How does a binder hold a surface that is greasy in one place and acidic right beside it? Nonpolar side chains favor burial, while carboxylates are costly to take out of water unless they find polar partners. That is the problem posed by a largely helical site on a Streptomyces GCN5 family acetyltransferase. All structures and binding outcomes here are computed predictions, and none comes from an experiment.

The target sequence is MHLDPMVFRFTASGPSADTAFTRHAAEDGDRPADPFARRADLTKVGRVTVVRDRSALGPVIAGYFNASAPSSVPYGAALDEDDADWLADRLIEEDAPCVRSGGAGALLLKPTGAEPTWLFFGWSTPRG

The starting binder, a nanobody numbered sequentially along its chain, is QVQLQESGGGLVQAGGSLRLSCAASGNISSSNPMGWYRQAPGKEREFVAGISGGGITVYADSVKGRFTISRDNAKNTVYLQMNSLKPEDTAVYYCAVPASRPRFRRSNKFYWGQGTQVTVSS

The two are predicted to dock like this:
């Protein structure tokens, strides 16, 4: 039986995006599936792409105001979680390369502790 | 409901500066984008500047480099520092907050303040 993909989105910390994703996926896999609150199957994610391009943030923010304007957010800039969430929404909606074919995107967040923190997002089939 | 109160408008000579404030109250989050519009007599209301909850700013071309938008999330207040003012900047300035999560390629509705008059004399 084919299950329709669902969006996943979560934050996790680690010295690299790959390590942070793998650590979180292992912790998630140790939790039992919940048929009444299904979660995406992170074992089906085959790659993690660190998204460094911030050029879409200007159009996203300006769009809230029914306007068009660029932003000068630097390439690779660490983002506040809310801004990263808005950019992730845009990339998911556009089916950007980072989330195609079993991929996850990763956005670096502003530091909160000893290790980098990332916002991960993408599509995967529901667990169990 | 969200209520918006602008202040800081007035009369200033060309080349001068003004700082507008907009205090927001009601059901509003620090995550909400906030922005400024203006409307000159006989013209449509136009976008001036916007700021995300995380501090990312966008500006209309006509004000870029002269105006600076900022916010104080603890006070739910957005500011517009207007420098090098020109007679063309004369307008009623309105604070705005999108009423819902905007959809890409769709018009959003806003909560609006009452406006504050800015008049720049030659």
């Amino acid at each position: 039986m084919h299950l329709d993909p669902m969006v996943f989105r979560f934050t996790a910390s680690g010295p690299s995006a790959d390590t942070a994703f793998t650590r979180h996926a292992a912790e998630d896999g140790d939790r039992p599936a919940d048929p009444f609150a299904r979660r995406a199957d992170l074992t089906k994610v085959g790659r993690v792409t660190v998204v460094r391009d911030r050029s879409a943030l200007g159009p996203v923010i300006a769009g809230y105001f029914n306007a068009s304007a660029p932003s000068s957010v630097p390439y690779g800039a660490a983002l506040d979680e809310d801004d990263a969430d808005w950019l992730a929404d845009r990339l998911i909606e556009e089916d950007a390369p980072c989330v195609r074919s079993g991929g996850a995107g990763a956005l670096l967040l502003k530091p909160t502790g000893a290790e980098p923190t990332w916002l991960f997002f993408g599509w995967s089939t529901p667990r169990g | 409901q969200v209520q918006l109160q602008e202040s800081g408008g007035g009369l200033v000579q060309a080349g001068g500066s003004l700082r507008l404030s907009c205090a927001a109250s009601g059901n509003i989050s620090s995550s909400n984008p906030m922005g400024w519009y203006r409307q000159a007599p006989g013209k449509e209301r136009e976008f001036v500047a916007g700021i995300s909850g995380g501090g990312i700013t966008v500006y209309a071309d006509s004000v870029k480099g002269r105006f600076t938008i900022s916010r104080d999330n603890a006070k739910n207040t957005v500011y517009l520092q207007m420098n090098s003012l020109k007679p063309e900047d004369t307008a009623v300035y309105y604070c705005a907050v999108p009423a819902s999560r905007p959809r890409f390629r769709r018009s959003n509705k806003f909560y609006w303040g009452q406006g504050t008059q800015v008049t720049v004399s030659s």

Initially, the binder's P33, P98 and F110 gather around the target's Y64 and F65, with framework residues Y37 and F47 also meeting F65. Binder I56 and V58 cover target I61, while binder S31, S52 and R101 pair with target D82, D83 and D85/D89, respectively.

The first candidate, G35->I, R101->K and P102->I, seems to diminish predicted affinity greatly. No reliable pose emerges. Lysine keeps the charge of CDR3's R101 but may not reproduce its salt bridges, and isoleucine may crowd the spot where G35 grazes target F65.

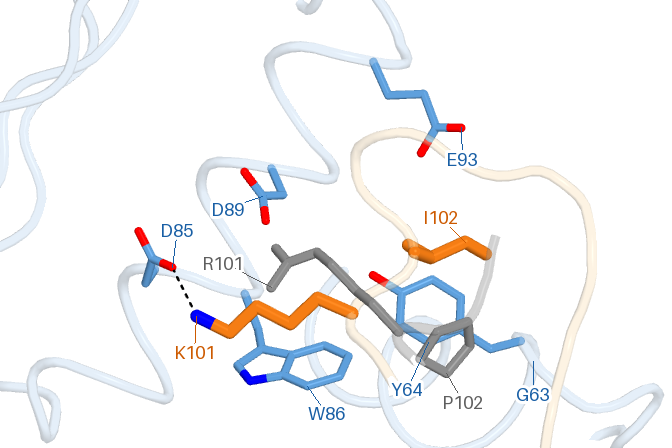
R101->K and P102->I near target Y64, D85, W86 and D89, with old side chains gray, new ones orange and target residues blue. These views use one predicted model apiece and draw its polar contacts as dashes; a bond that most other predictions lack is treated as absent in the text.

P33->L, N108->G and F110->L: predicted binding improves over the starting design. In CDR1, L33 keeps proline's contacts with target Y64 and F65 and also reaches W86, plausibly filling the aromatic patch better. The CDR3 edits give up hydrogen bonds to Y64 and N66 and loosen the packing there. All three carry forward.

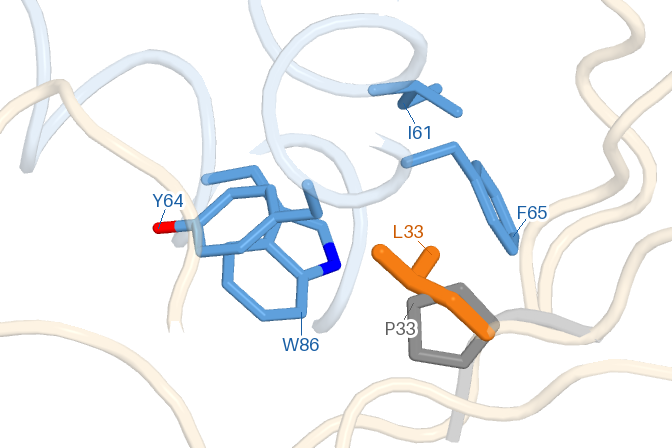
P33->L beside target I61, Y64, F65 and W86.

The S31->G, S52->Y and G54->S variant is predicted to engage the target far less strongly than the best design so far. Its placement is uncertain. CDR2's small S52 had hydrogen-bonded to target D83, and a tyrosine ring may not fit there.

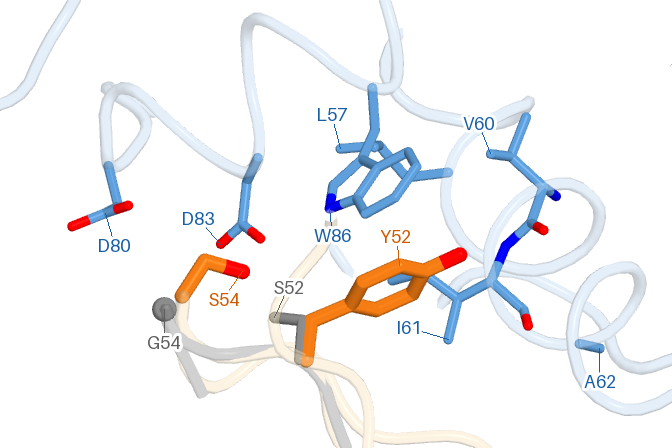
S52->Y and G54->S near target I61, D80 and D83, with the variant overlaid on the earlier pose.

S30->P, S52->E and G108->D appear to cut modelled affinity sharply. Again there is no dependable pose. Glutamate at 52 would replace a hydrogen-bond donor with a negative charge facing target D83, a likely source of repulsion.

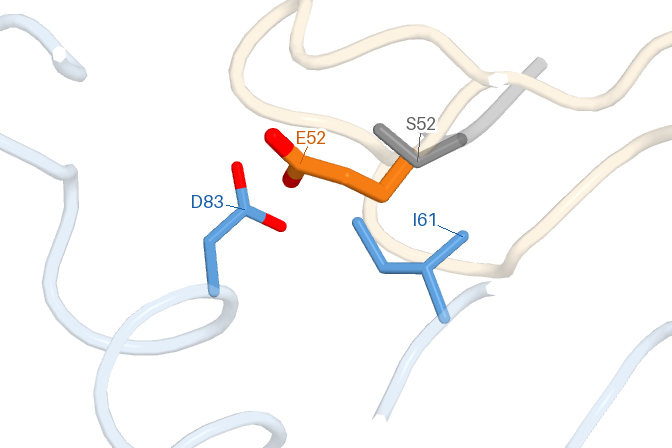
S52->E beside target I61 and D83.

L33->P and F104->Y: computed binding deteriorates versus the best design so far. Tyrosine in CDR3 gains contact with target R90 and E93, and proline still meets Y64, F65 and W86. The binder's N32 loses a hydrogen bond to target D82. Leucine may fill its space better, though the edits cannot be separated.

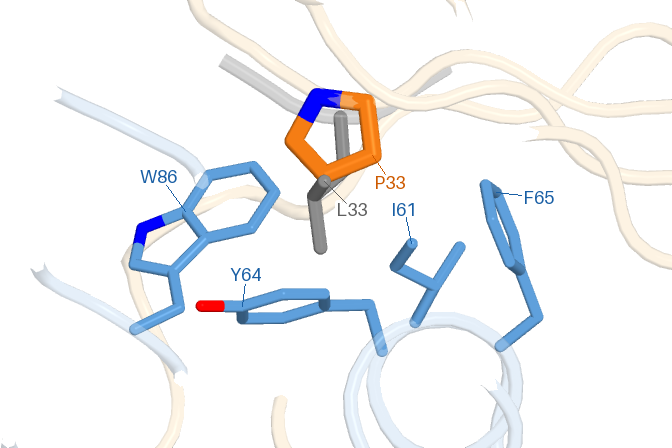
L33->P among target I61, Y64, F65 and W86.

The M34->L and S107->F variant is expected to bind about as strongly as the best design so far. Either residue at 34 only brushes target F65. Phenylalanine at 107 trades serine's glancing contact with N66 for packing against Y64, without evident benefit, and neither edit is kept.

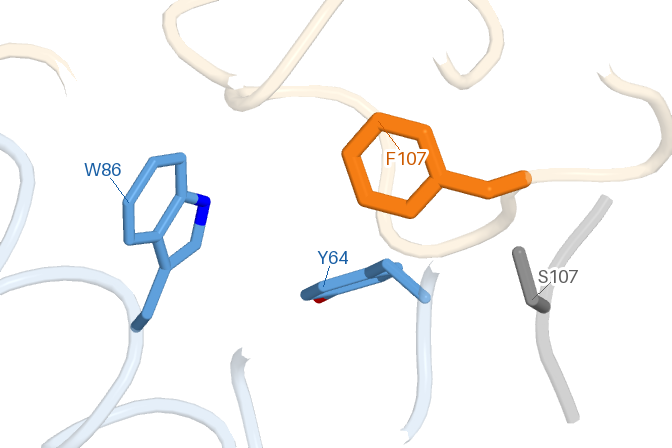
S107->F near target Y64 and W86, with the old binder overlaid on the new pose.

I56->K, R101->M and S107->L seem to weaken predicted affinity severely. The complex cannot be placed with confidence. Lysine puts a charge where CDR2's I56 lay against target I61 and V73, and methionine cannot keep R101's salt bridge to D85. Either could be costly.

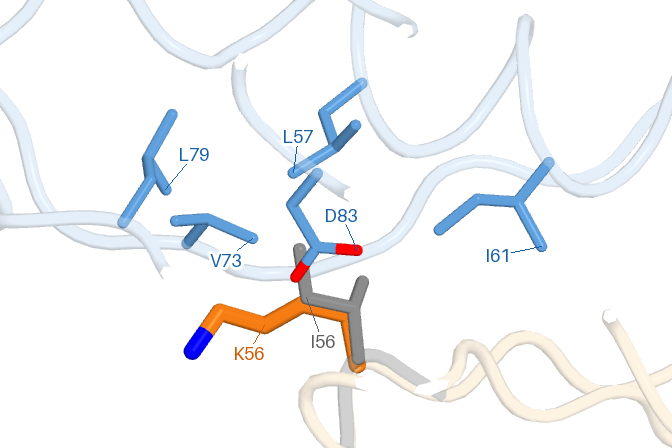
I56->K near target L57, I61, V73 and D83.

G54->S and R103->S: modelled binding falls far below that of the best design so far. Yet S54 adds hydrogen bonds to target D80 and D83, and R103 had no steady contact to lose. Binder I56 does slip off D83, and a positive charge disappears near an acidic surface, but the contacts do not explain so large a drop.

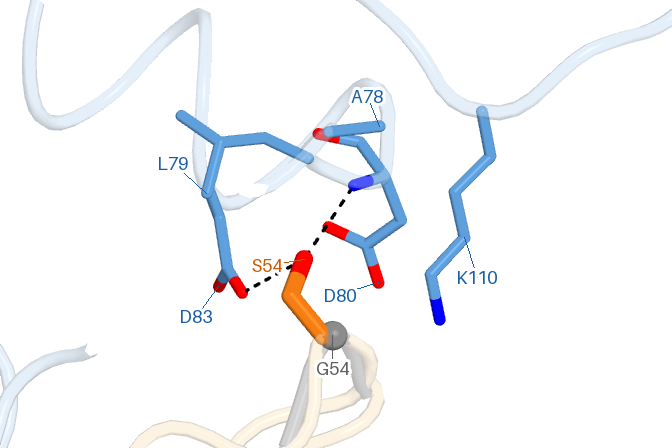
G54->S near target D80, D83 and K110, with the old binder overlaid on the new pose.

The F104->N and L110->R variant is predicted to engage the target more strongly than the best design so far. R110 hydrogen-bonds to the backbone of target Y64, which leucine only skimmed, while N104 gives up a faint contact with E93. Elsewhere, binder R103 forms a salt bridge with D85, and S31 replaces N32 as the partner of D82. The gain may be partly indirect, and both edits stay.

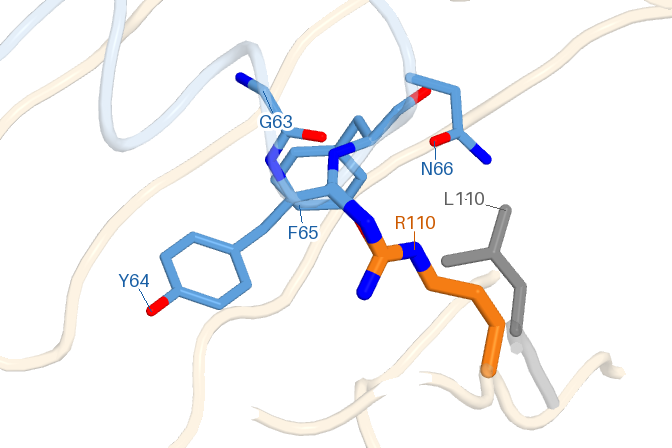
L110->R beside target G63, Y64, F65 and N66.

N32->P and R106->P appear to lower computed affinity. Neither original residue held the target steadily, and P106 only grazes target W86 and D89. Some contacts are even gained elsewhere, so they offer no explanation. Proline restricts the backbone, which might disturb a loop.

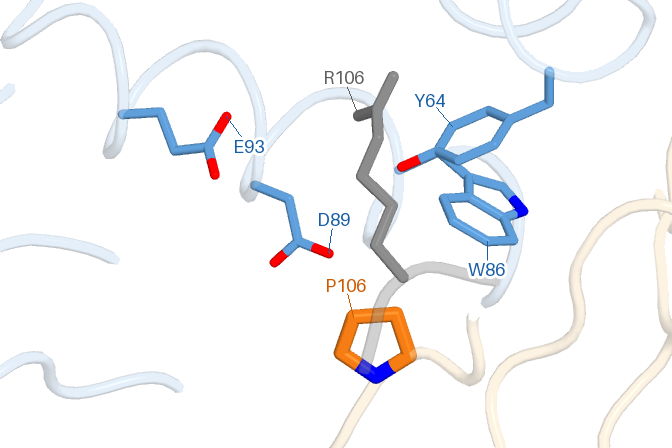
R106->P near target Y64, W86, D89 and E93.

R105->P, R106->P and R110->L: predicted binding improves over the best design so far. Neither proline makes steady contact, and leucine surrenders the hydrogen bond to target Y64, but binder R103 gains a backbone hydrogen bond to D89. The prolines may steady CDR3 in a useful shape. Since P106 appears here too, the previous loss may owe more to P32. All three edits carry forward.

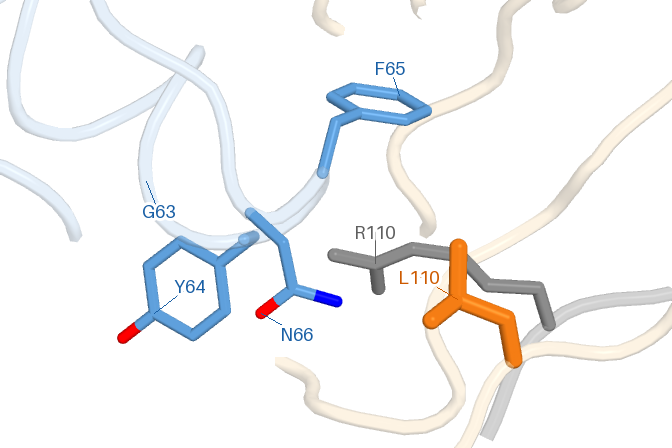
R110->L beside target G63, Y64, F65 and N66.

The G54->I and P102->M variant is expected to bind far less strongly than the best design so far. No convincing pose is found. By now P102 rests against target D82, D85 and W86, and methionine would loosen the loop there. Isoleucine may also crowd the acidic edge, at D80 and D83, that glycine just clears.

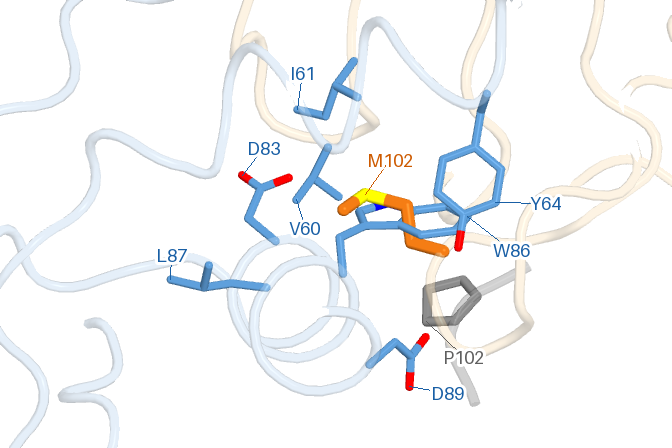
P102->M near target Y64, W86 and D89, with the variant overlaid on the earlier pose.

Y59->T, R101->G and R103->E seem to diminish predicted affinity greatly. Binder residue 59 stays peripheral, and G101 swaps a light touch on target W86 for a backbone hydrogen bond to Y64. R103 had formed salt bridges with E81 and D85, despite the target's R9 nearby, whereas E103 makes no lasting contact. Charge reversal is the likeliest cause.

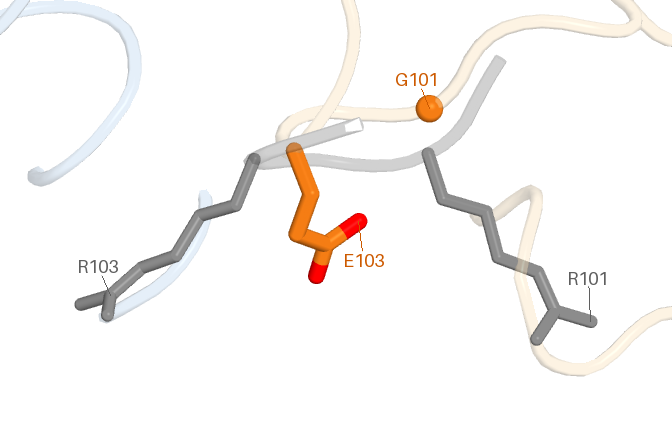
R103->E and R101->G, with the old binder overlaid on the new pose and no target residue close enough to draw.

G35->Q, P98->S and P102->R: computed binding deteriorates steeply versus the best design so far. The pose is unresolved. The edits remove prolines that lay against target Y64, F65 and W86, and add bulk beside F65, so both loop shape and fit may suffer.

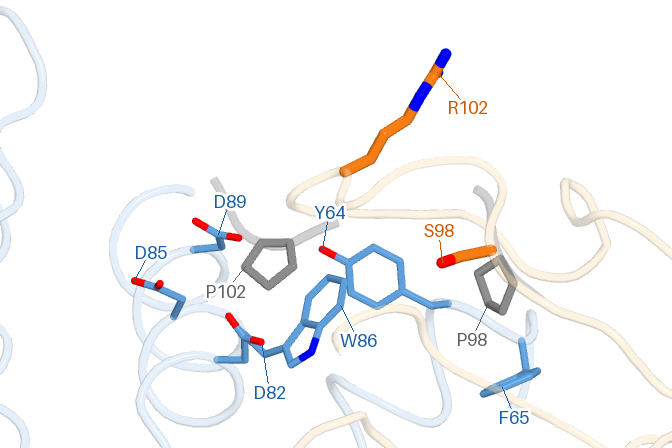
P102->R and P98->S near target Y64, F65, D85 and W86, with the variant overlaid on the earlier pose.

The L33->N, R103->H and L110->M variant is predicted to hold the target far less strongly than the best design so far. Leucine at 33 had spanned target I61, Y64, F65 and W86, but polar asparagine retains only F65. Histidine, shorter than arginine and mostly neutral, touches D85 without the salt bridges. M110's closer contact with F65 apparently cannot compensate.

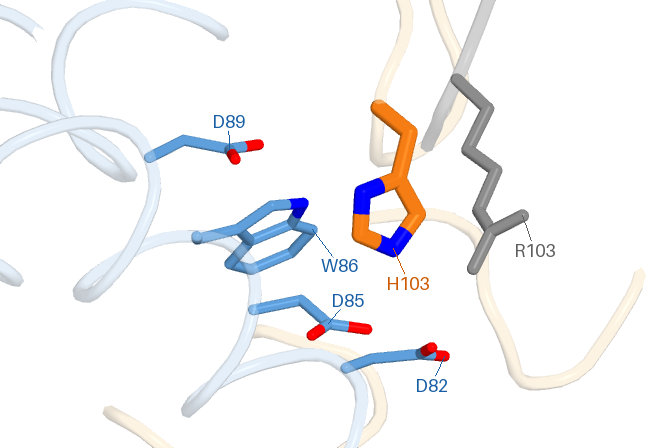
R103->H near target D82, D85, W86 and D89, with the old binder overlaid on the new pose.

L33->I and T57->D appear to reduce modelled affinity heavily. Isoleucine meets the same target residues as leucine, and D57 in CDR2 newly brushes P70, S71 and S72. Binder R103 loses its contact with R9 and its backbone hydrogen bond to D89. Branching at 33 or the added negative charge may shift the fit, but the contacts do not settle which.

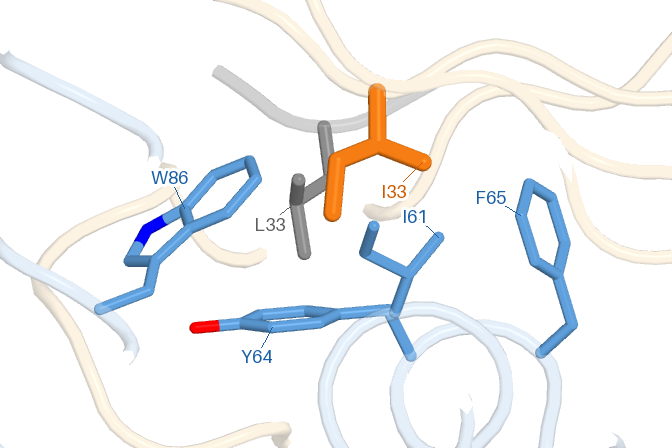
L33->I among target I61, Y64, F65 and W86.

The best design overall carries P33->L, F104->N, R105->P, R106->P, N108->G and F110->L. It is predicted to bind far better than the start, with a confidently modelled interface.

Its sequence is QVQLQESGGGLVQAGGSLRLSCAASGNISSSNLMGWYRQAPGKEREFVAGISGGGITVYADSVKGRFTISRDNAKNTVYLQMNSLKPEDTAVYYCAVPASRPRNPPSGKLYWGQGTQVTVSS

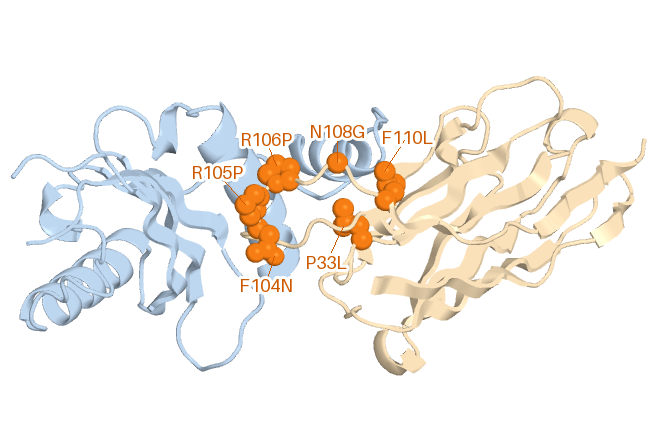
The final complex, with the target pale blue, the binder pale orange and side chains that differ from the start as orange spheres.

For this target, the predictions favor nonpolar cover over I61, Y64, F65 and W86, supplied by the binder's L33, P98 and P102 and flanked by Y37, F47, I56 and V58. Along the acidic edge they favor small hydrogen-bond donors at binder positions 31 and 52, for target D82 and D83, and arginine at 103, for E81 and D85. Prolines at 105 and 106 may help through loop shape alone.

They disfavor variants that enlarge G35 or G54, put bulk or negative charge at 52, charge 56, or replace L33, P102 or R103. Because every candidate combines edits, these preferences remain inferences, and extra contacts alone do not ensure better predicted binding.